The target is a helix-turn-helix protein from Alphaproteobacteria: MRNMPPERRARLDAMTDDEIERRALEDPDAQPMTDEELARAVAGRSVRLSRQRDGLSQPEFAARYALPLDTVVALEAGSLLPDPALEAYLGAIERDPQSVLRSLAESVR

The starting binder is an antibody Fv: VH: QVQLVQSGAEVKKPGASVKVSCKASGYNFTYYPMHWVRQAPGQGLEWMGYIWIIKDIIEYNQKFKDRVTMTRDTSTSTVYMELSSLRSEDTAVYYCARGNLLEETIAYWGQGTLVTVSS VL: DVVMTQSPLSLPVTLGQPASISCRSSQSLLDDDGDNWLHWFQQRPGQSPRRLIYKASNRASGVPDRFSGSGSGTDFTLKISRVEAEDVGVYYCSQNNELPYTFGGGTKVEIK

The site centers on the helical stretch from Leu38 to Arg53, where hydrophobic side chains lie among arginines, with acidic Asp27, Asp29 and Glu94 at the margins. Target residues have no prefix, H: and L: mark the antibody's heavy and light chains, and numbering is sequential along each chain. Nothing here is measured: structures and binding effects alike are computed. Each candidate is built from, and compared with, the best design so far, called the reference.

## Candidate 1

H:p.Glu104Tyr replaces a CDR-H3 glutamate that forms salt bridges with Arg45 and Arg48. Predicted affinity falls sharply. No reliable pose emerges, so we can only infer that these arginines need the negative charge in this setting.

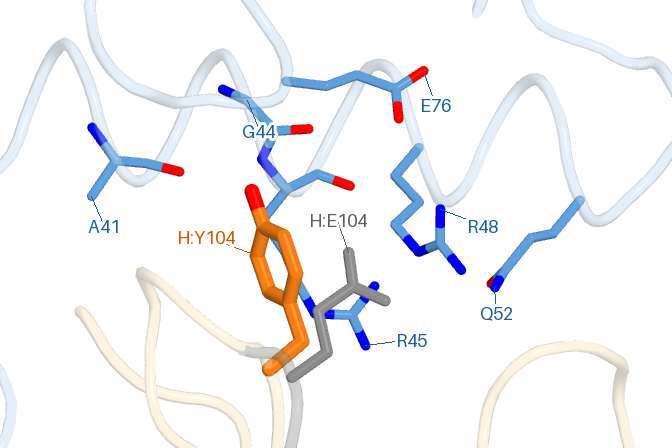
H:p.Glu104Tyr is overlaid on the earlier pose near Arg45 and Arg48, with the old side chain gray, the new one orange and target residues blue. Here and below, any dashes link polar atoms that lie close in one sampled model; some don't hold up in repeat predictions, and the text doesn't count them.

## Candidate 2

In CDR-H2, H:p.Lys55Tyr exchanges a lysine that rests against Val42 and pairs with Glu94. The mutation is predicted to be very damaging. The complex cannot be modelled reliably, but losing the charge opposite Glu94 is a plausible cause.

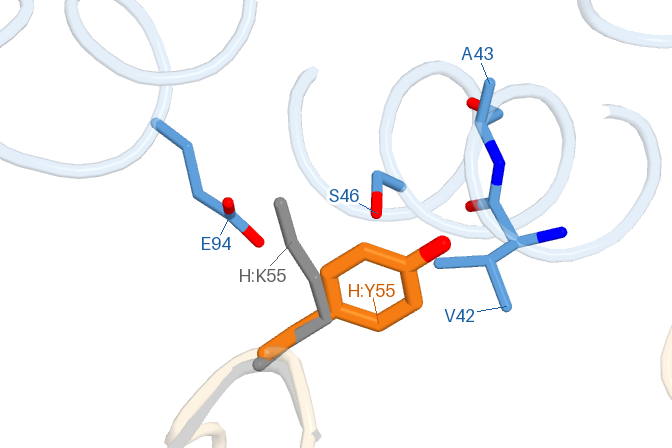
H:p.Lys55Tyr is overlaid on the earlier pose near Val42 and Glu94.

## Candidate 3

L:p.Asp32Val alters a CDR-L1 aspartate that hydrogen-bonds to the Gln58 backbone and touches Pro59. This is predicted to be harmless, though no improvement. Valine meets Leu56 instead, perhaps trading a polar contact for a comparable hydrophobic one. The starting design remains the reference.

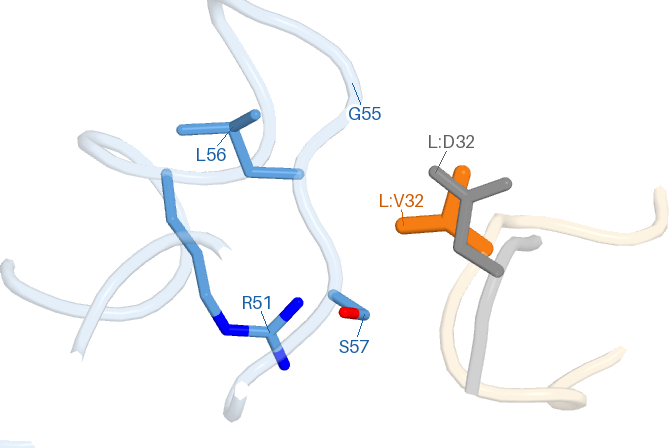
L:p.Asp32Val is shown near Leu56 and Ser57, with the old binder overlaid on the new pose.

## Candidate 4

H:p.Pro33Gly removes a CDR-H1 proline that only grazes Arg45. The candidate outperforms in silico and becomes the reference. Glycine makes no more contact than proline, but the pose moves: H:Arg98 pairs with Asp27, H:Leu101 reaches Met33, and H:Glu103 no longer sits close to the like-charged Asp27. A smaller, more flexible residue may let the loops settle better.

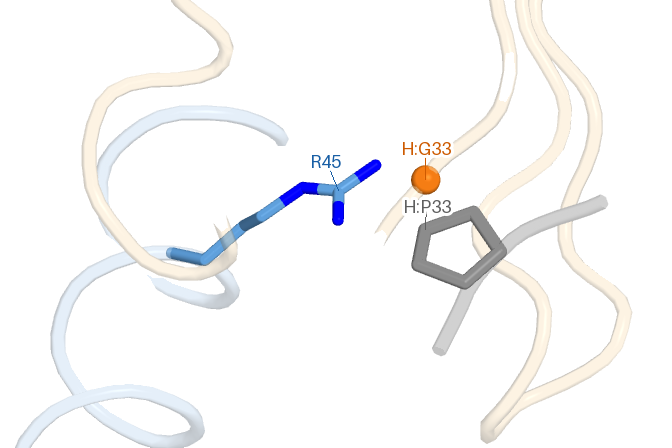
H:p.Pro33Gly is shown beside Arg45.

## Candidate 5

H:p.Glu104Tyr is combined with L:p.Asp35Tyr in CDR-L1. The glutamate now pairs with Arg45 alone, and the aspartate has no consistent target contact. The calculation strongly disfavors the pair. There is no trustworthy pose, and the blame cannot be divided, although removing acids opposite an arginine-rich surface could be costly.

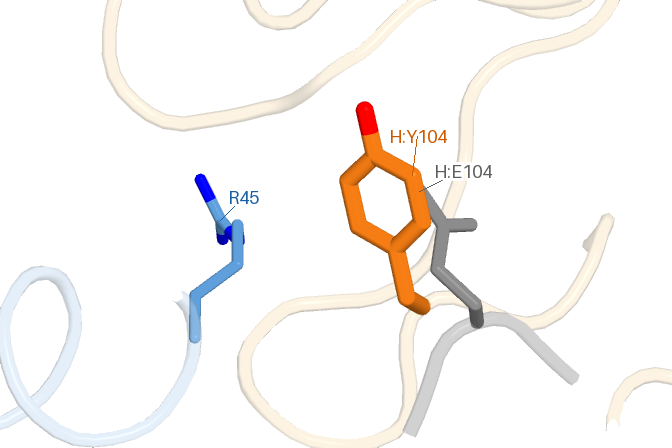
H:p.Glu104Tyr is shown beside Arg45.

## Candidate 6

L:p.Leu99Phe enlarges a CDR-L3 residue lying against Gln52 and Arg53. Predicted affinity is essentially unchanged. The ring keeps those neighbors and also reaches Leu49, so there seems to be room for it, but the mutation is not retained here.

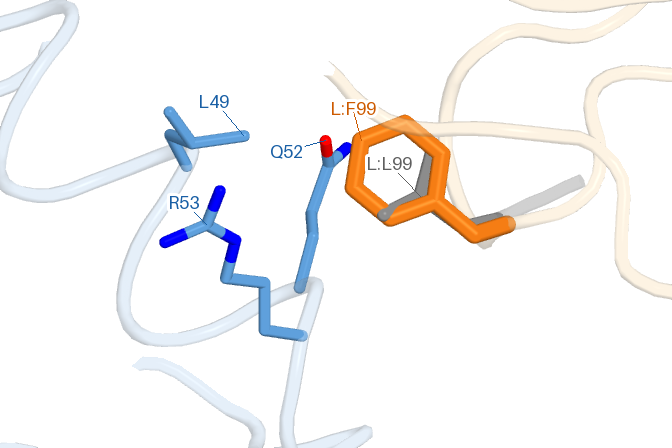
L:p.Leu99Phe is shown with Leu49, Gln52 and Arg53.

## Candidate 7

H:p.Glu104Tyr, at the glutamate paired with Arg45, comes with L:p.Glu98His, at a CDR-L3 residue that just brushes Gln52. Together they are predicted to be tolerated, leaving the reference in place. In a shifted pose, tyrosine lies against Arg45 and Leu49, while histidine finds no steady partner. A new salt bridge from L:Asp31 to Arg48 may offset losses that include the link from H:Arg98 to Asp27.

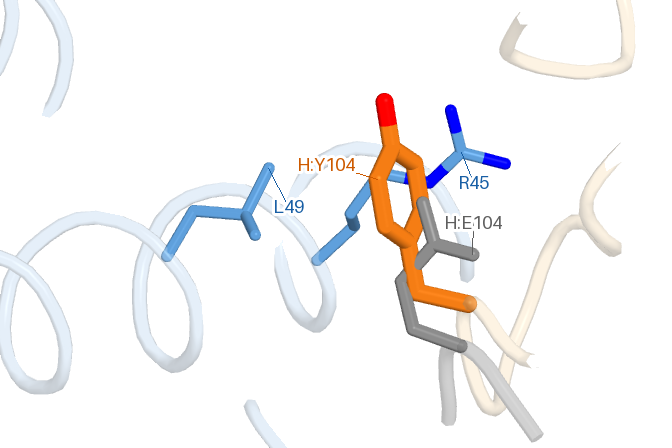
H:p.Glu104Tyr is shown with Arg45 and Leu49.

## Candidate 8

H:p.Glu104Tyr now stands alone on the H:Gly33 background, again replacing the acidic partner of Arg45. It underperforms in silico. Tyrosine still touches Arg45 but cannot balance its charge, which probably explains the drop, and H:Leu102 loses Gly44. The comparison suggests that L:His98 provides some compensation in candidate 7.

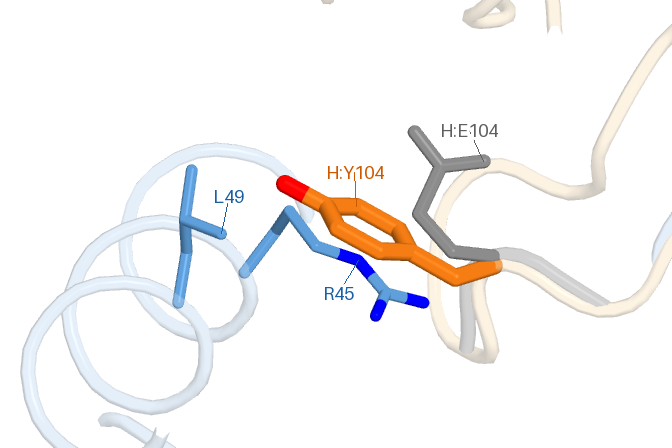
H:p.Glu104Tyr is shown near Arg45 and Leu49, with the old binder overlaid on the new pose.

## Candidate 9

H:p.Gly99Glu adds a side chain at a CDR-H3 position with no regular target contact, and L:p.Leu99Phe replaces the leucine against Gln52 and Arg53. The combination is predicted to be advantageous, and both mutations enter the reference.

H:Glu99 forms a salt bridge with Arg45. As the pose adjusts, L:Phe99, H:Tyr50 and H:Ile57 all gain contact with Leu49. Since the phenylalanine alone makes no difference in candidate 6, the glutamate likely matters, either by itself or together with the ring.

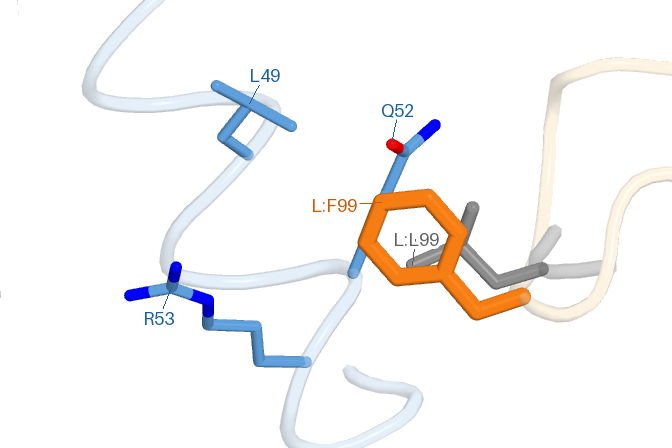
L:p.Leu99Phe is shown with Leu49, Gln52 and Arg53.

## Candidate 10

L:p.Trp37Tyr changes a framework tryptophan that lies against Arg48. Predicted affinity falls. Tyrosine keeps the contact and adds a hydrogen bond, but Arg48 loses its salt bridge with H:Glu104 and its bond to the L:Asn96 backbone. The new bond may come at the expense of better ones.

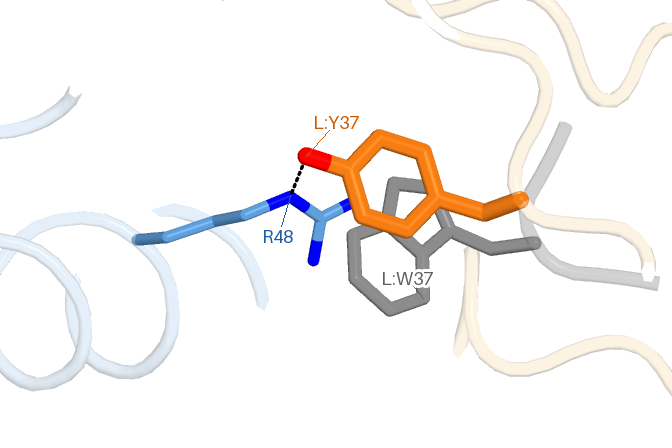
L:p.Trp37Tyr is shown beside Arg48.

## Candidate 11

In CDR-L3, L:p.Asn97Tyr replaces a residue whose backbone hydrogen-bonds to Gln52. This is predicted to be harmful. The bond disappears, and the ring only skims Arg48 and Gln52. The bulkier side chain presumably disturbs the loop's placement while offering little in return.

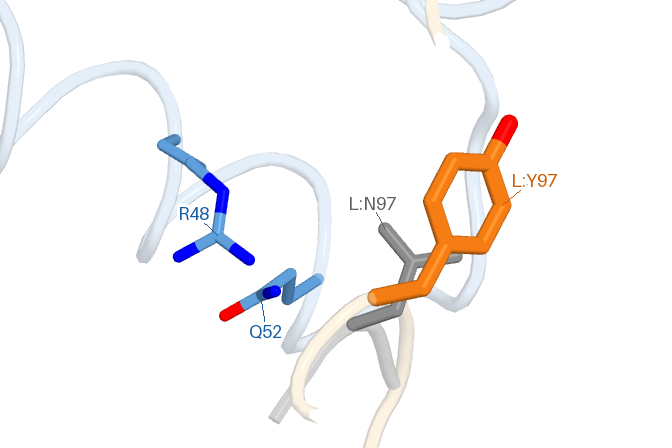
L:p.Asn97Tyr is shown with Arg48 and Gln52.

## Candidate 12

H:p.Tyr50Thr shortens a CDR-H2 residue in contact with Leu49. The candidate underperforms badly in silico. Threonine makes no lasting target contact, the pose shifts, and H:Lys55 leaves Val42. The aromatic ring's reach appears necessary to meet the helix.

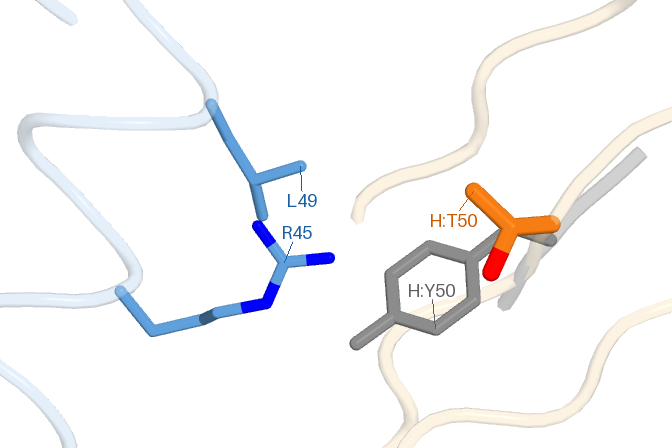
H:p.Tyr50Thr is shown with Arg45 and Leu49.

## Candidate 13

H:p.Glu104Tyr is made in the reference carrying H:Glu99 and L:Phe99, where the old glutamate touches Arg45 and pairs with Arg48. Predicted affinity rises, and this becomes the reference.

In a shifted pose, tyrosine nestles among Gly44, Arg45, Arg48 and Glu76, hydrogen-bonding to the backbones of Gly44, Arg45 and Glu76. H:Tyr50 leaves Leu49 and hydrogen-bonds to Arg45. Why does this differ from candidates 1 and 8? Probably H:Glu99 now supplies the charge for Arg45, freeing H:104 to fill space and engage the backbone, although L:Phe99 could also contribute.

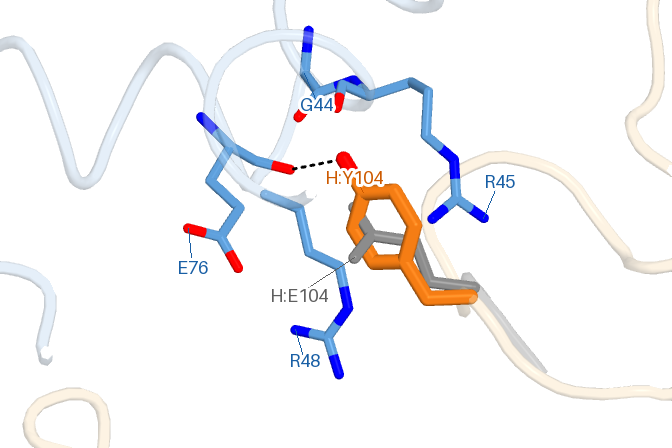
H:p.Glu104Tyr is shown with Gly44, Arg45, Arg48 and Glu76, with the old binder overlaid on the new pose.

## Candidate 14

H:p.Trp52Asn replaces the CDR-H2 tryptophan spanning Val42, Arg45, Ser46, Leu49 and Glu94. The calculation heavily disfavors it. Asparagine only hydrogen-bonds to Glu94, the pose moves, and H:Tyr50 loses Arg45. A small polar group apparently cannot substitute for a broad ring covering the helix face.

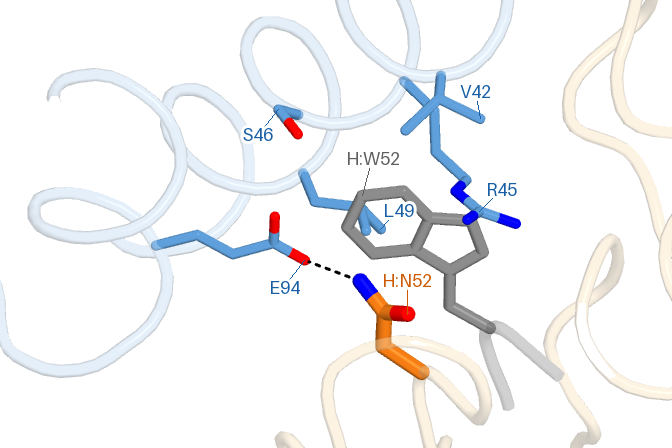
H:p.Trp52Asn is shown with Val42, Arg45, Ser46, Leu49 and Glu94.

## Candidate 15

L:p.Trp37Asp puts an acid in place of the ring against Arg48. The mutation is predicted to be tolerated, without gain, so the reference keeps tryptophan. Aspartate forms a salt bridge with Arg48, which seems to repay the lost packing.

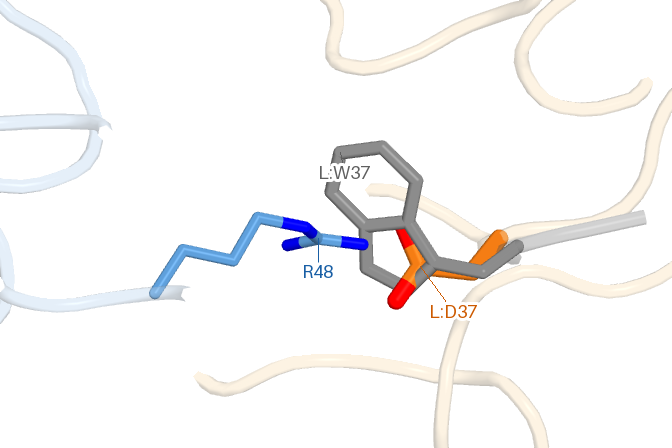
L:p.Trp37Asp is shown beside Arg48.

## Candidate 16

H:p.Tyr104Glu and L:p.Phe99Leu restore starting residues, removing the tyrosine among Gly44, Arg45, Arg48 and Glu76 and the phenylalanine against Leu49, Gln52 and Arg53. Predicted affinity falls steeply. Glutamate pairs with Arg45 and Arg48, but tyrosine's backbone bonds are gone, leucine misses Leu49, and the pose shifts. Both reversions may contribute, and restored salt bridges evidently do not compensate.

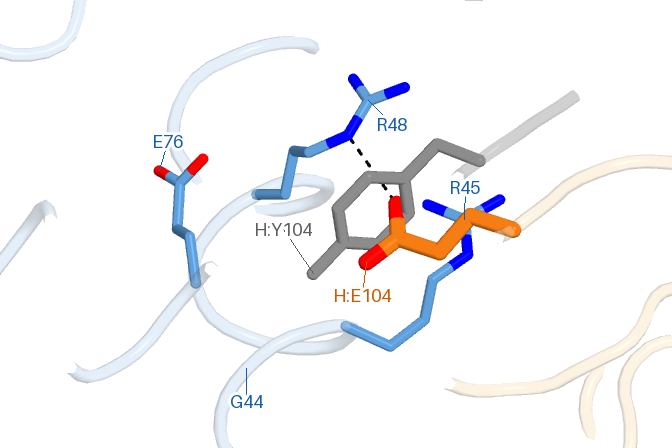
H:p.Tyr104Glu is shown with Gly44, Arg45, Arg48 and Glu76.

## Candidate 17

H:p.Arg98Asn changes the CDR-H3 arginine now paired with Asp29, while L:p.Trp37Val shrinks the residue against Arg48. The pair is predicted to be severely damaging. Asparagine has no stable target contact, and valine scarcely reaches Arg48, offering neither a broad surface nor a charge. Either loss could be responsible.

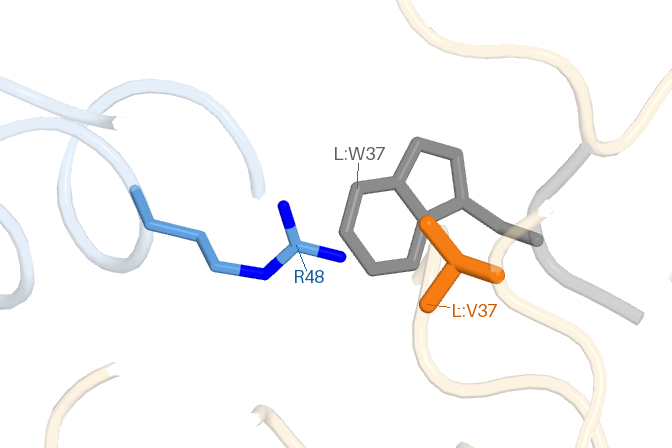
L:p.Trp37Val is shown beside Arg48.

## Candidate 18

L:p.Trp37Glu introduces a longer acid where tryptophan meets Arg48. Predicted affinity holds about level, and the reference stands. Like aspartate, glutamate forms a salt bridge with Arg48, again suggesting that charge pairing and tryptophan packing are worth about the same here.

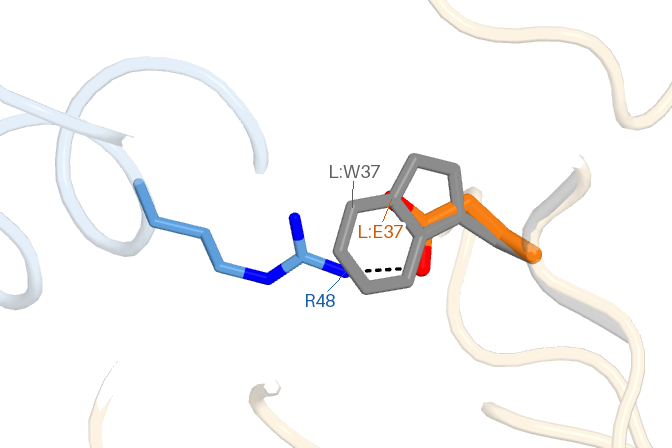
L:p.Trp37Glu is shown beside Arg48, with the old binder overlaid on the new pose.

## The resulting design

The best design is candidate 13, carrying H:p.Pro33Gly, H:p.Gly99Glu, H:p.Glu104Tyr and L:p.Leu99Phe. It far outperforms the starting antibody in silico, and its interface is modelled with confidence.

Its sequence is: VH: QVQLVQSGAEVKKPGASVKVSCKASGYNFTYYGMHWVRQAPGQGLEWMGYIWIIKDIIEYNQKFKDRVTMTRDTSTSTVYMELSSLRSEDTAVYYCARENLLEYTIAYWGQGTLVTVSS VL: DVVMTQSPLSLPVTLGQPASISCRSSQSLLDDDGDNWLHWFQQRPGQSPRRLIYKASNRASGVPDRFSGSGSGTDFTLKISRVEAEDVGVYYCSQNNEFPYTFGGGTKVEIK

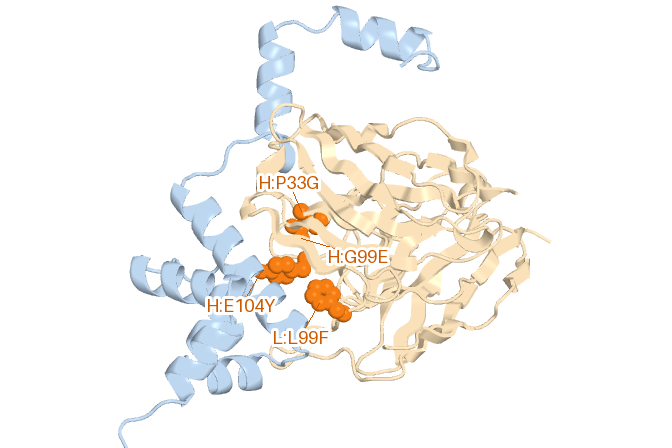
The whole final complex is shown with the target pale blue, the binder pale orange and side chains that differ from the start as orange spheres.

The predictions favor a binder that covers the central helix with aromatic rings and answers its arginines with well-placed acids. H:Trp52 spans the face from Val42 to Leu49, and H:Tyr50 engages Arg45. L:Phe99 extends the coverage across Leu49, Gln52 and Arg53, though it brings no gain when introduced alone. Arg45 appears to want an acidic partner, and with H:Glu99 in that role, tyrosine is preferred at H:104. Glycine is favored over proline at H:33, probably through its effect on the pose.

At the margins, the calculations favor keeping H:Lys55 opposite Glu94 and, less certainly, H:Arg98 opposite Asp29. Arg48 accepts tryptophan or either acid at L:37, whereas tyrosine is disfavored in the one background tested. The predictions argue against small polar residues at H:50 or H:52, tyrosine at L:97, and removing the acid that serves Arg45 before another is there to take its place.